# Side-chain replacements in a minibinder against a universal stress protein

The target, a universal stress protein from Oceanospirillales: MALPEINTILYTTSLGKHTRPVFRHAVKLAKALNAKIVMLHVVEPIGEMGSALIKNYLPTDLVKKMHDEGIEQIHQEMHQRIEKFCEEELNSLPGSIDLDIEYVIIEGNHTDSILNEAKKRDIQMIVMGAENTFGRHSHTTQQVAKHAKVPVVIVPTGKQFT

The starting binder, 77 residues long: GKKELIDRINKVFQIIKDIFDGEKKMLLEMVDEYLKDEDENERENAKEDIEEKYDEQLFVFKLFFKTFIEIAEERPN

Computed backbone of the complex, before any changes:
Amino acid sequence: MALPEINTILYTTSLGKHTRPVFRHAVKLAKALNAKIVMLHVVEPIGEMGSALIKNYLPTDLVKKMHDEGIEQIHQEMHQRIEKFCEEELNSLPGSIDLDIEYVIIEGNHTDSILNEAKKRDIQMIVMGAENTFGRHSHTTQQVAKHAKVPVVIVPTGKQFT
Amino acid sequence: GKKELIDRINKVFQIIKDIFDGEKKMLLEMVDEYLKDEDENERENAKEDIEEKYDEQLFVFKLFFKTFIEIAEERPN
């Protein structure tokens, strides 16, 4: 049987400085495999309580126009922010790195969004950080590792690995 | 009118922001308790992660409500 093909890697993490080893591992793997990176950033800015407040206190036509038109504007601005982060990180690395990176913004639950995008895009490998705020494996990472149908590379994110 | 709508948007924004600020404060306090047996670098790292997470959420949250205000300002009367 032939070895698995790994043509597209899903990378997801927060954009903080303690998660930079996660990005750098994804870059190393993508270079070695000649693979595309899909950089997924999941946003949960409002939550259920926030959504209920918006729906109860703001006019329905305003909320609908935000949904129909405003969300795309928000995604465009976030895309620019994420692209800038990636360019800065790549520029800080030695040598010239020519990678195919697609930037994807999803509003929703982190675990569901990661799993759904991995399936939708036929991802062969997921790269994500190991630890939550308390130095334990994050709930999202544990759930993705449990339910993913592809290999998950979990990168330590503690201060000693930066 | 338009002014009253923008005031309501800002009020909703502040209510949600206060919830976020309370959650952040609680998590920062929990670091000292949950990681009391870890060294200072681990506790500092955890606090920095909390700060970065909430800075990211606050940025997106502000952008979301800025867009609500822009849409409200475009309404006829």
């Amino acid at each position: 049987m032939a070895l698995p093909e790994i043509n597209t890697i899903l990378y997801t993490t927060s954009l903080g400085k303690h998660t930079r080893p996660v990005f750098r591992h994804a870059v190393k793997l993508a270079k070695a495999l000649n693979a595309k990176i899909v950089m997924l950033h999941v946003v949960e800015p409002i939550g259920e309580m926030g959504s209920a407040l918006i729906k109860n206190y703001l006019p329905t036509d305003l909320v609908k126009k935000m949904h129909d038109e405003g969300i795309e504007q928000i995604h465009q601005e976030m895309h620019q922010r994420i692209e800038k982060f990636c360019e800065e990180e790549l520029n800080s690395l030695p040598g010239s790195i020519d990678l195919d990176i697609e930037y994807v913004i999803i509003e929703g639950n982190h675990t569901d969004s990661i799993l759904n995008e991995a399936k939708k895009r036929d991802i062969q490998m997921i790269v994500m950080g190991a630890e939550n705020t308390f130095g334990r494996h994050s709930h999202t990472t544990q759930q993705v590792a449990k339910h993913a149908k592809v290999p998950v590379v979990i990168v330590p994110t503690g201060k000693q690995f930066t | 009118g338009k002014k009253e709508l923008i005031d309501r948007i800002n009020k909703v924004f502040q209510i949600i922001k206060d919830i976020f600020d309370g959650e952040k404060k609680m998590l920062l306090e929990m670091v000292d308790e949950y990681l009391k047996d870890e060294d200072e670098n681990e506790r500092e790292n955890a606090k920095e992660d909390i700060e970065e997470k909430y800075d990211e959420q606050l940025f997106v949250f502000k952008l979301f409500f800025k867009t609500f205000i822009e849409i409200a300002e475009e309404r006829p009367n």

The binder's two helices lie against a largely hydrophobic patch that includes target I46, L53, I54, L58, L62, M66 and I74. Charged and polar target residues surround it, among them K17, H18, E44, R81 and E107.

Every structure and binding effect described here is predicted by computation rather than measured. Each round makes replacements in the template, the best binder so far, beginning with the starting design.

## Round 1: L5→A + F59→A

Q: What happens when a large side chain on each helix shrinks to alanine?

A: With L5→A + F59→A, predicted affinity is about the same, so the template stays. Binder position 5 nearly loses touch with target P59 and L62, as does position 59 with target R81. Those contacts may be dispensable, or new ones elsewhere may compensate.

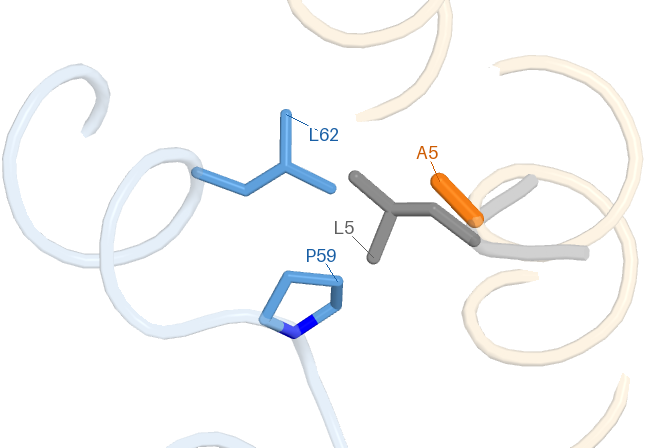
L5→A beside target P59 and L62, with the old side chain gray, the new one orange and target residues blue. Here and below, any dashes link polar atoms that lie close in one sampled model; some don't hold up in repeat predictions, and the text doesn't count them.

## Round 2: L5→M + E48→A

Q: How does the binder fare with a methionine added and an acid removed?

A: L5→M + E48→A is expected to make a weaker binder and is dropped. In the template, L5 rests on target P59 and L62, and E48 forms a salt bridge with target K17. Losing that bridge could matter, but the variant cannot be placed reliably, and neither replacement is tested alone.

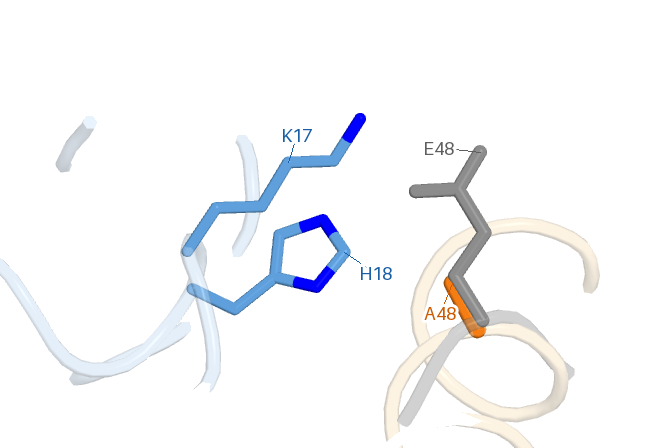
E48→A, laid onto the template's pose, with target K17 and H18.

## Round 3: L63→D

Q: What does aspartate do in place of this second-helix leucine?

A: Predicted affinity decreases with L63→D, so leucine stays. It lies against target I74, E77 and M78. The variant has no dependable pose, but aspartate plausibly sacrifices hydrophobic contact and brings a negative charge near the target's glutamate.

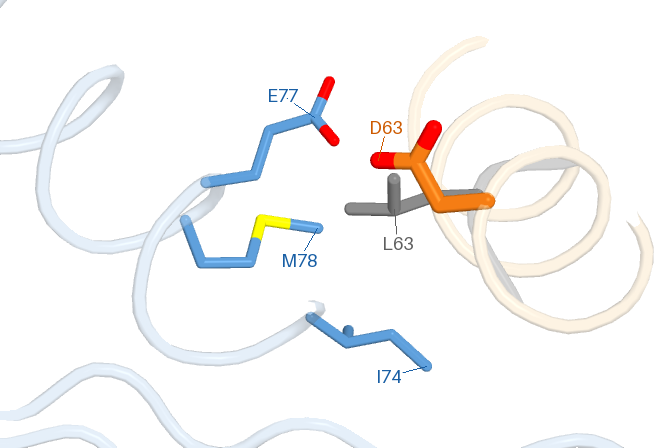
L63→D with target I74, E77 and M78.

## Round 4: I9→Y

Q: Does an aromatic ring suit position 9 on the first helix?

A: I9→Y decreases predicted affinity and is set aside. The isoleucine nestles against target L58 and L62. Tyrosine may be too bulky there, although the modelled complex is too uncertain to show it.

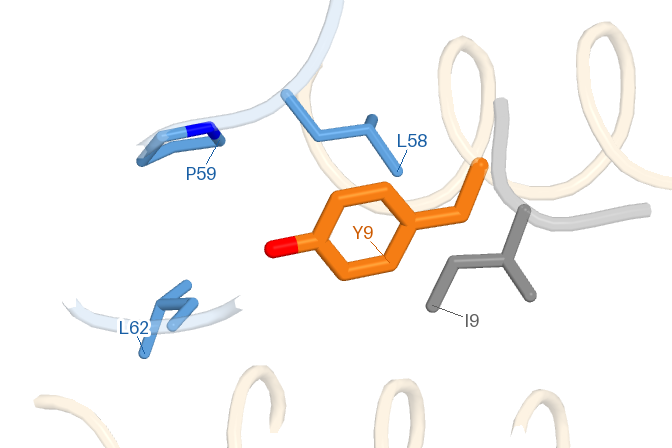
I9→Y with target L58, P59 and L62.

## Round 5: N41→Y + E74→K

Q: What follows from changing both ends of the second helix?

A: N41→Y + E74→K leaves predicted affinity essentially unchanged, and the template stands. Binder N41 and E74 only graze target K159 and K65, respectively, and neither new side chain finds a lasting partner. There is apparently little to lose.

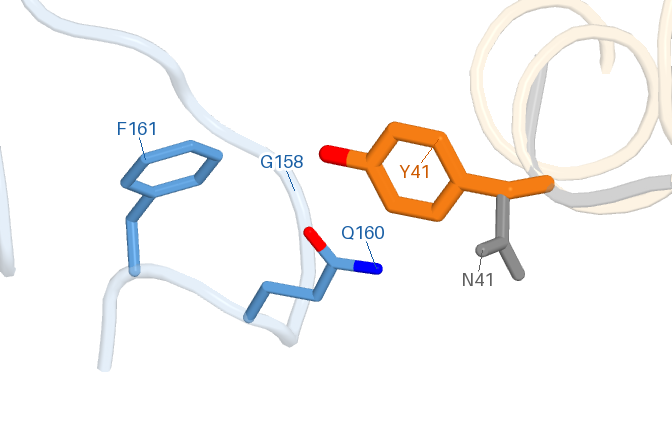
N41→Y, with the old binder laid onto the new pose, near target G158, Q160 and F161.

## Round 6: R8→K

Q: Does it matter which positive residue occupies position 8?

A: Predicted affinity holds about steady with R8→K, so arginine remains. It brushes target Y57, L58 and P59 from the first helix, and lysine makes similarly faint contact with the first two.

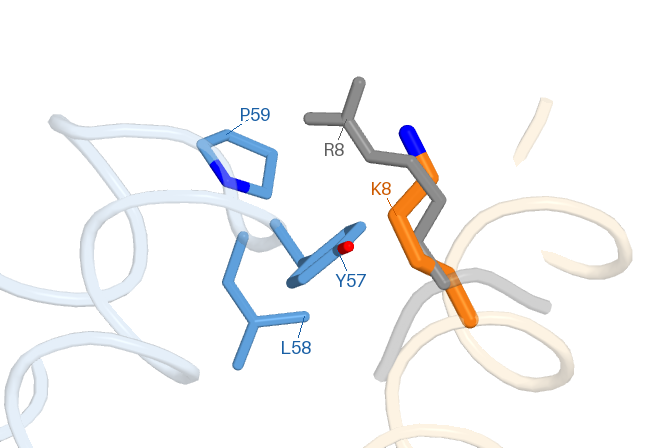
R8→K with target Y57, L58 and P59.

## Round 7: E52→I + F68→R

Q: What if the second helix loses one charge and gains another?

A: The E52→I + F68→R variant is expected to be a weaker binder and is not kept. Template E52 hydrogen-bonds to the backbone of target K17, while F68 sits among target I54, L58, L62 and M66. Burying arginine there is probably costly, but without a trustworthy pose or separate tests, the cause stays open.

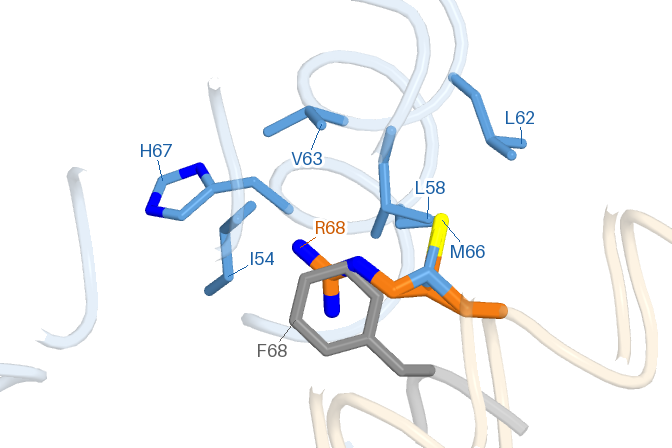
F68→R among target I54, L58, L62 and M66.

## Round 8: L5→T + N41→Q

Q: How do threonine and glutamine perform at the interface's edges?

A: L5→T + N41→Q makes little difference to predicted affinity, and neither is adopted. Binder T5 keeps contact with target P59 but gives up L62, and binder Q41 loses a glancing touch on target K159. As in round 1, leucine seems optional at position 5.

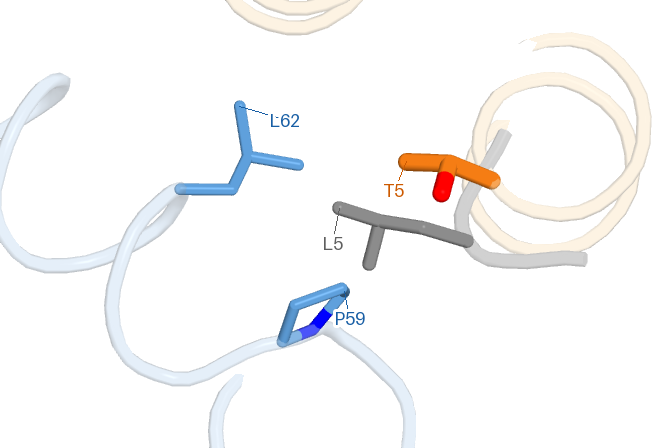
L5→T with target P59 and L62.

## Round 9: D49→N + F68→V

Q: What comes of neutralizing an acid and trimming a ring to valine?

A: With D49→N + F68→V, predicted affinity stays roughly level, so the template is retained. Binder N49 loses the hydrogen bond to target H18, and of the ring's partners V68 keeps only target M66. Binder F13 and I16 now reach target I54, which may offset the losses.

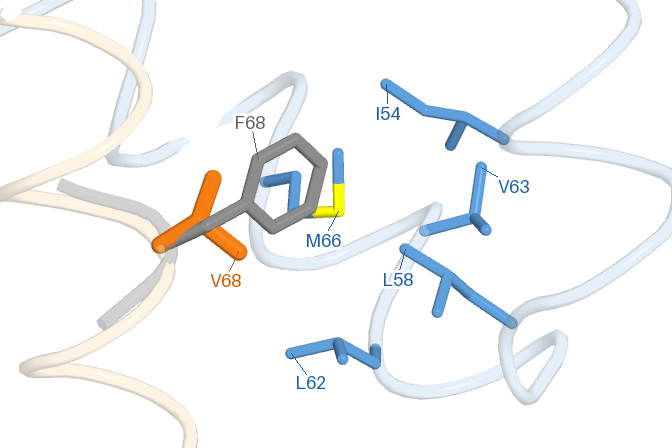
F68→V with target I54, L58, L62 and M66.

## Round 10: Q57→R

Q: What does arginine do midway along the second helix?

A: Predicted affinity increases with Q57→R, which enters the template. Glutamine skims target E44, and arginine only skims E44 and P45, so direct contacts explain little. Attraction to the glutamate may help, as may shifts elsewhere, such as binder V31 meeting target F134.

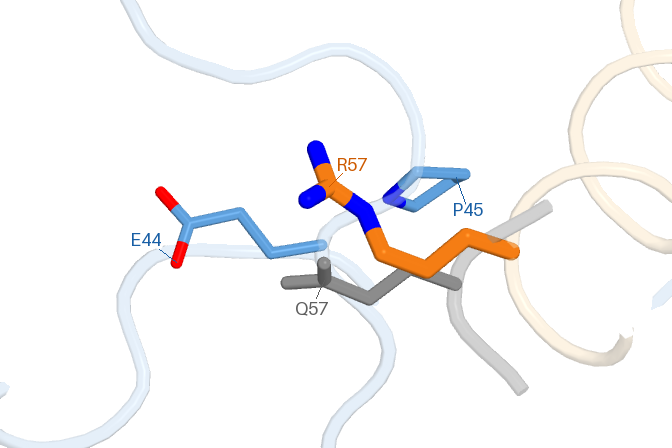
Q57→R with target E44 and P45.

## Round 11: E52→Q + L63→Y

Q: How does the new template respond to an amide at 52 and a ring at 63?

A: E52→Q + L63→Y is expected to give a weaker binder and is discarded. Binder position 52 stays loosely beside the loop around target G16. Binder Y63 keeps target I74 but trades E77 for M66, G70 and Q73, while binder V60 loses target V43. The ring may disturb nearby packing, though its effect is not isolated.

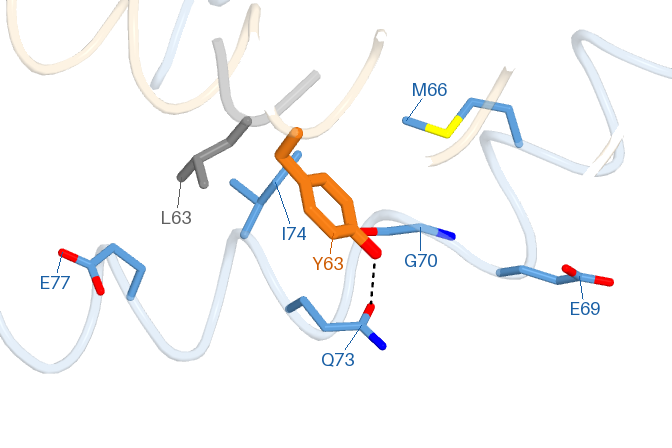
L63→Y with target M66, G70, Q73, I74 and E77.

## Round 12: K11→M + F64→K

Q: What happens when lysine leaves the first helix and appears on the second?

A: K11→M + F64→K increases predicted affinity, and both carry forward. Binder position 11, previously without a steady partner, now leans on target Y57. Binder F64 touches target P45, I46, M66, I71, I74 and E107; lysine keeps I74 and forms a salt bridge with E107. Its hydrocarbon stem and charged tip seem to suit this mixed surface, although either replacement could supply the gain.

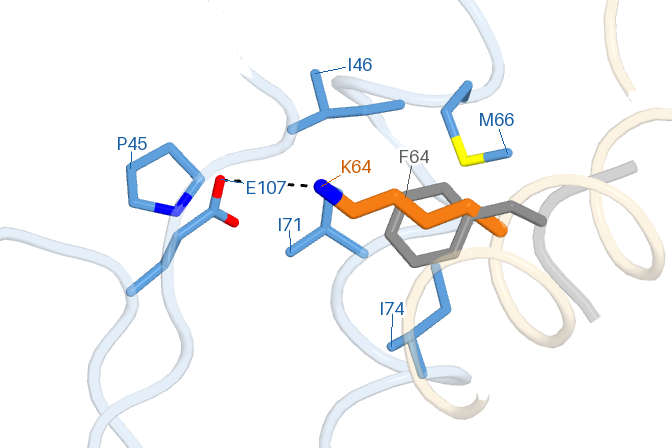
F64→K with target P45, I46, M66, I71, I74 and E107.

## Round 13: E56→M

Q: How does methionine compare with glutamate at position 56?

A: E56→M is expected to make a stronger binder and joins the template. This second-helix position gives up a hydrogen bond to target H41 but stays against that residue and adds target V43 and R81. A flexible, nonpolar chain appears to fit the spot better.

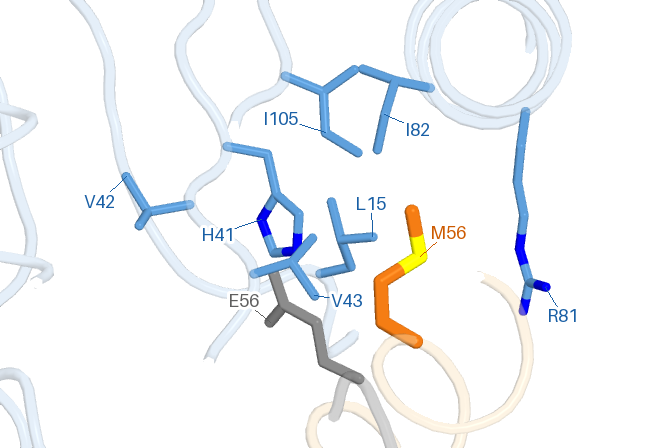
E56→M with target L15, H41, V43 and R81.

## Round 14: K64→E

Q: What does reversing the charge at position 64 do?

A: Predicted affinity decreases sharply with K64→E, so lysine stays. Glutamate still touches target I74, but contact with target M66 and the salt bridge to E107 disappear. Repulsion between the two acids is the likely reason, perhaps compounded by polar contacts lost elsewhere on the helix.

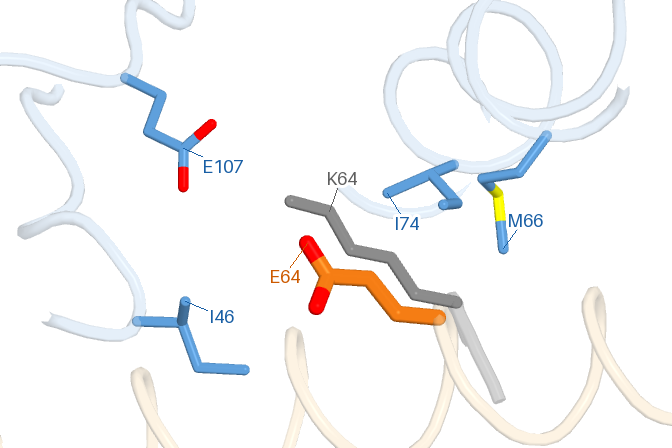
K64→E with target I46, M66, I74 and E107.

## Round 15: R8→K + K53→N

Q: How does lysine at 8 fare alongside asparagine at 53?

A: R8→K + K53→N decreases predicted affinity, and neither is kept. In this template R8 hydrogen-bonds to the backbone of target Y57, whereas lysine merely rests against that residue. Binder position 53 loses its salt bridge to target E44. Round 6 points toward the bridge as the cause, but R8 lacks its hydrogen bond there, so both losses may count.

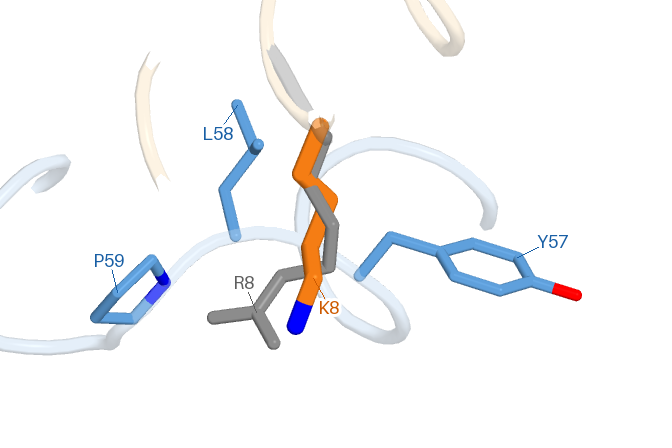
R8→K beside target Y57, L58 and P59.

## Round 16: E52→D + F61→L

Q: What if two second-helix side chains shrink but keep their character?

A: The E52→D + F61→L variant is expected to be a stronger binder and becomes the template. Where binder E52 touches target L15, D52 lies against target G16 and engages K17 through a backbone hydrogen bond and a salt bridge. Binder L61 preserves the contact with target I46. The shorter acid may be better positioned, but the gain belongs to the pair.

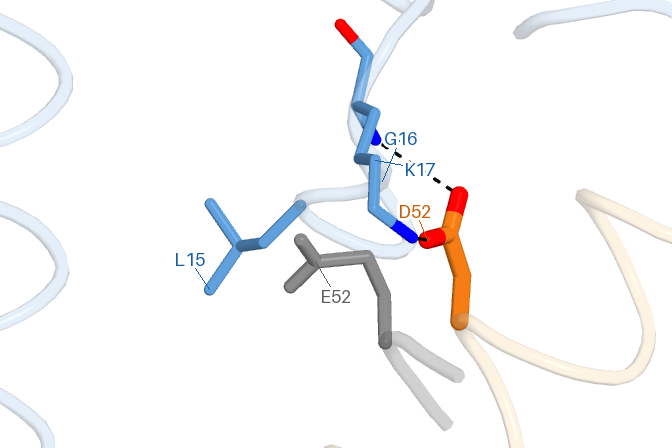
E52→D with target L15, G16 and K17.

## Round 17: K64→L + E70→F

Q: What happens when two charged residues turn hydrophobic?

A: Predicted affinity decreases with K64→L + E70→F, leaving the template in place. Binder L64 contacts target I46, M66 and I74 but cannot form the bridge to E107. Binder position 70 loses its hydrogen bond to target Q73 and finds no stable substitute. The added packing apparently fails to repay the lost polar contacts.

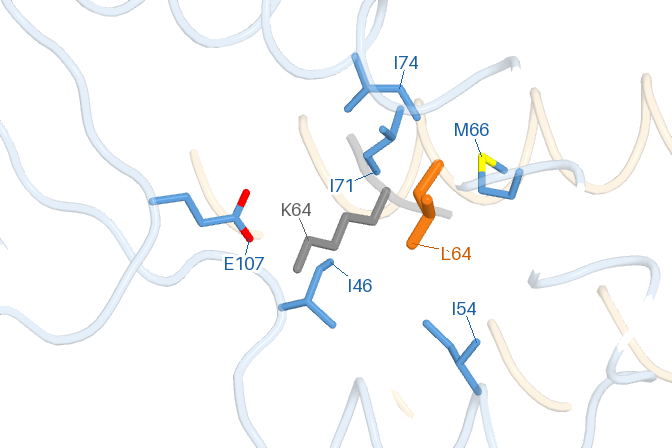
K64→L with target I46, M66, I74 and E107.

## The resulting design

The best design comes from round 16 and carries K11→M + E52→D + E56→M + Q57→R + F61→L + F64→K. It is expected to be a far stronger binder than the start, and its interface is modelled with confidence.

Its sequence: GKKELIDRINMVFQIIKDIFDGEKKMLLEMVDEYLKDEDENERENAKEDIEDKYDMRLFVLKLKFKTFIEIAEERPN

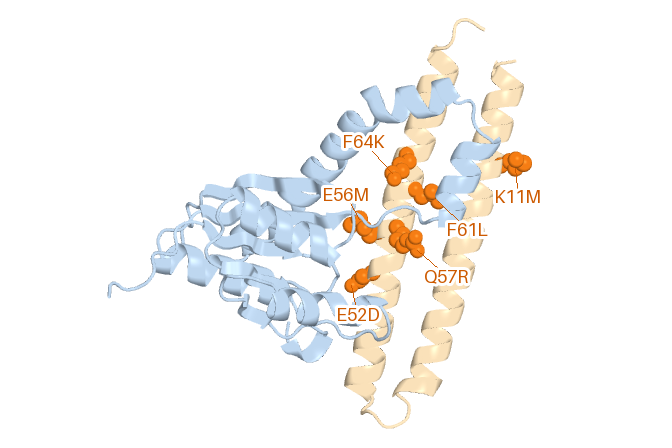
The whole complex, with the target pale blue, the binder pale orange and side chains that differ from the start as orange spheres.

## What this target wants

The predictions favor a hydrophobic core. On the first helix, binder I9, M11, V12, I15 and I16 cover target L53, I54, Y57 and L62. On the second, binder M56 meets target L15 and H41, while binder V60, L61, L63, F68 and I71 cover target V43, I46, L62, M66 and I74.

They also favor matched charges: lysine at binder 64 facing target E107, positive residues at binder 53 and 57, which both bridge to target E44 in the final model, and probably a short acid at binder 52 facing target K17. Binder positions 5 and 41 look more permissive.

The predictions argue most strongly against glutamate at binder 64, and also against aspartate at 63 and tyrosine at 9. Arginine at 68, tyrosine at 63, asparagine at 53 and leucine at 64 are suspect too, though each appears only alongside another replacement.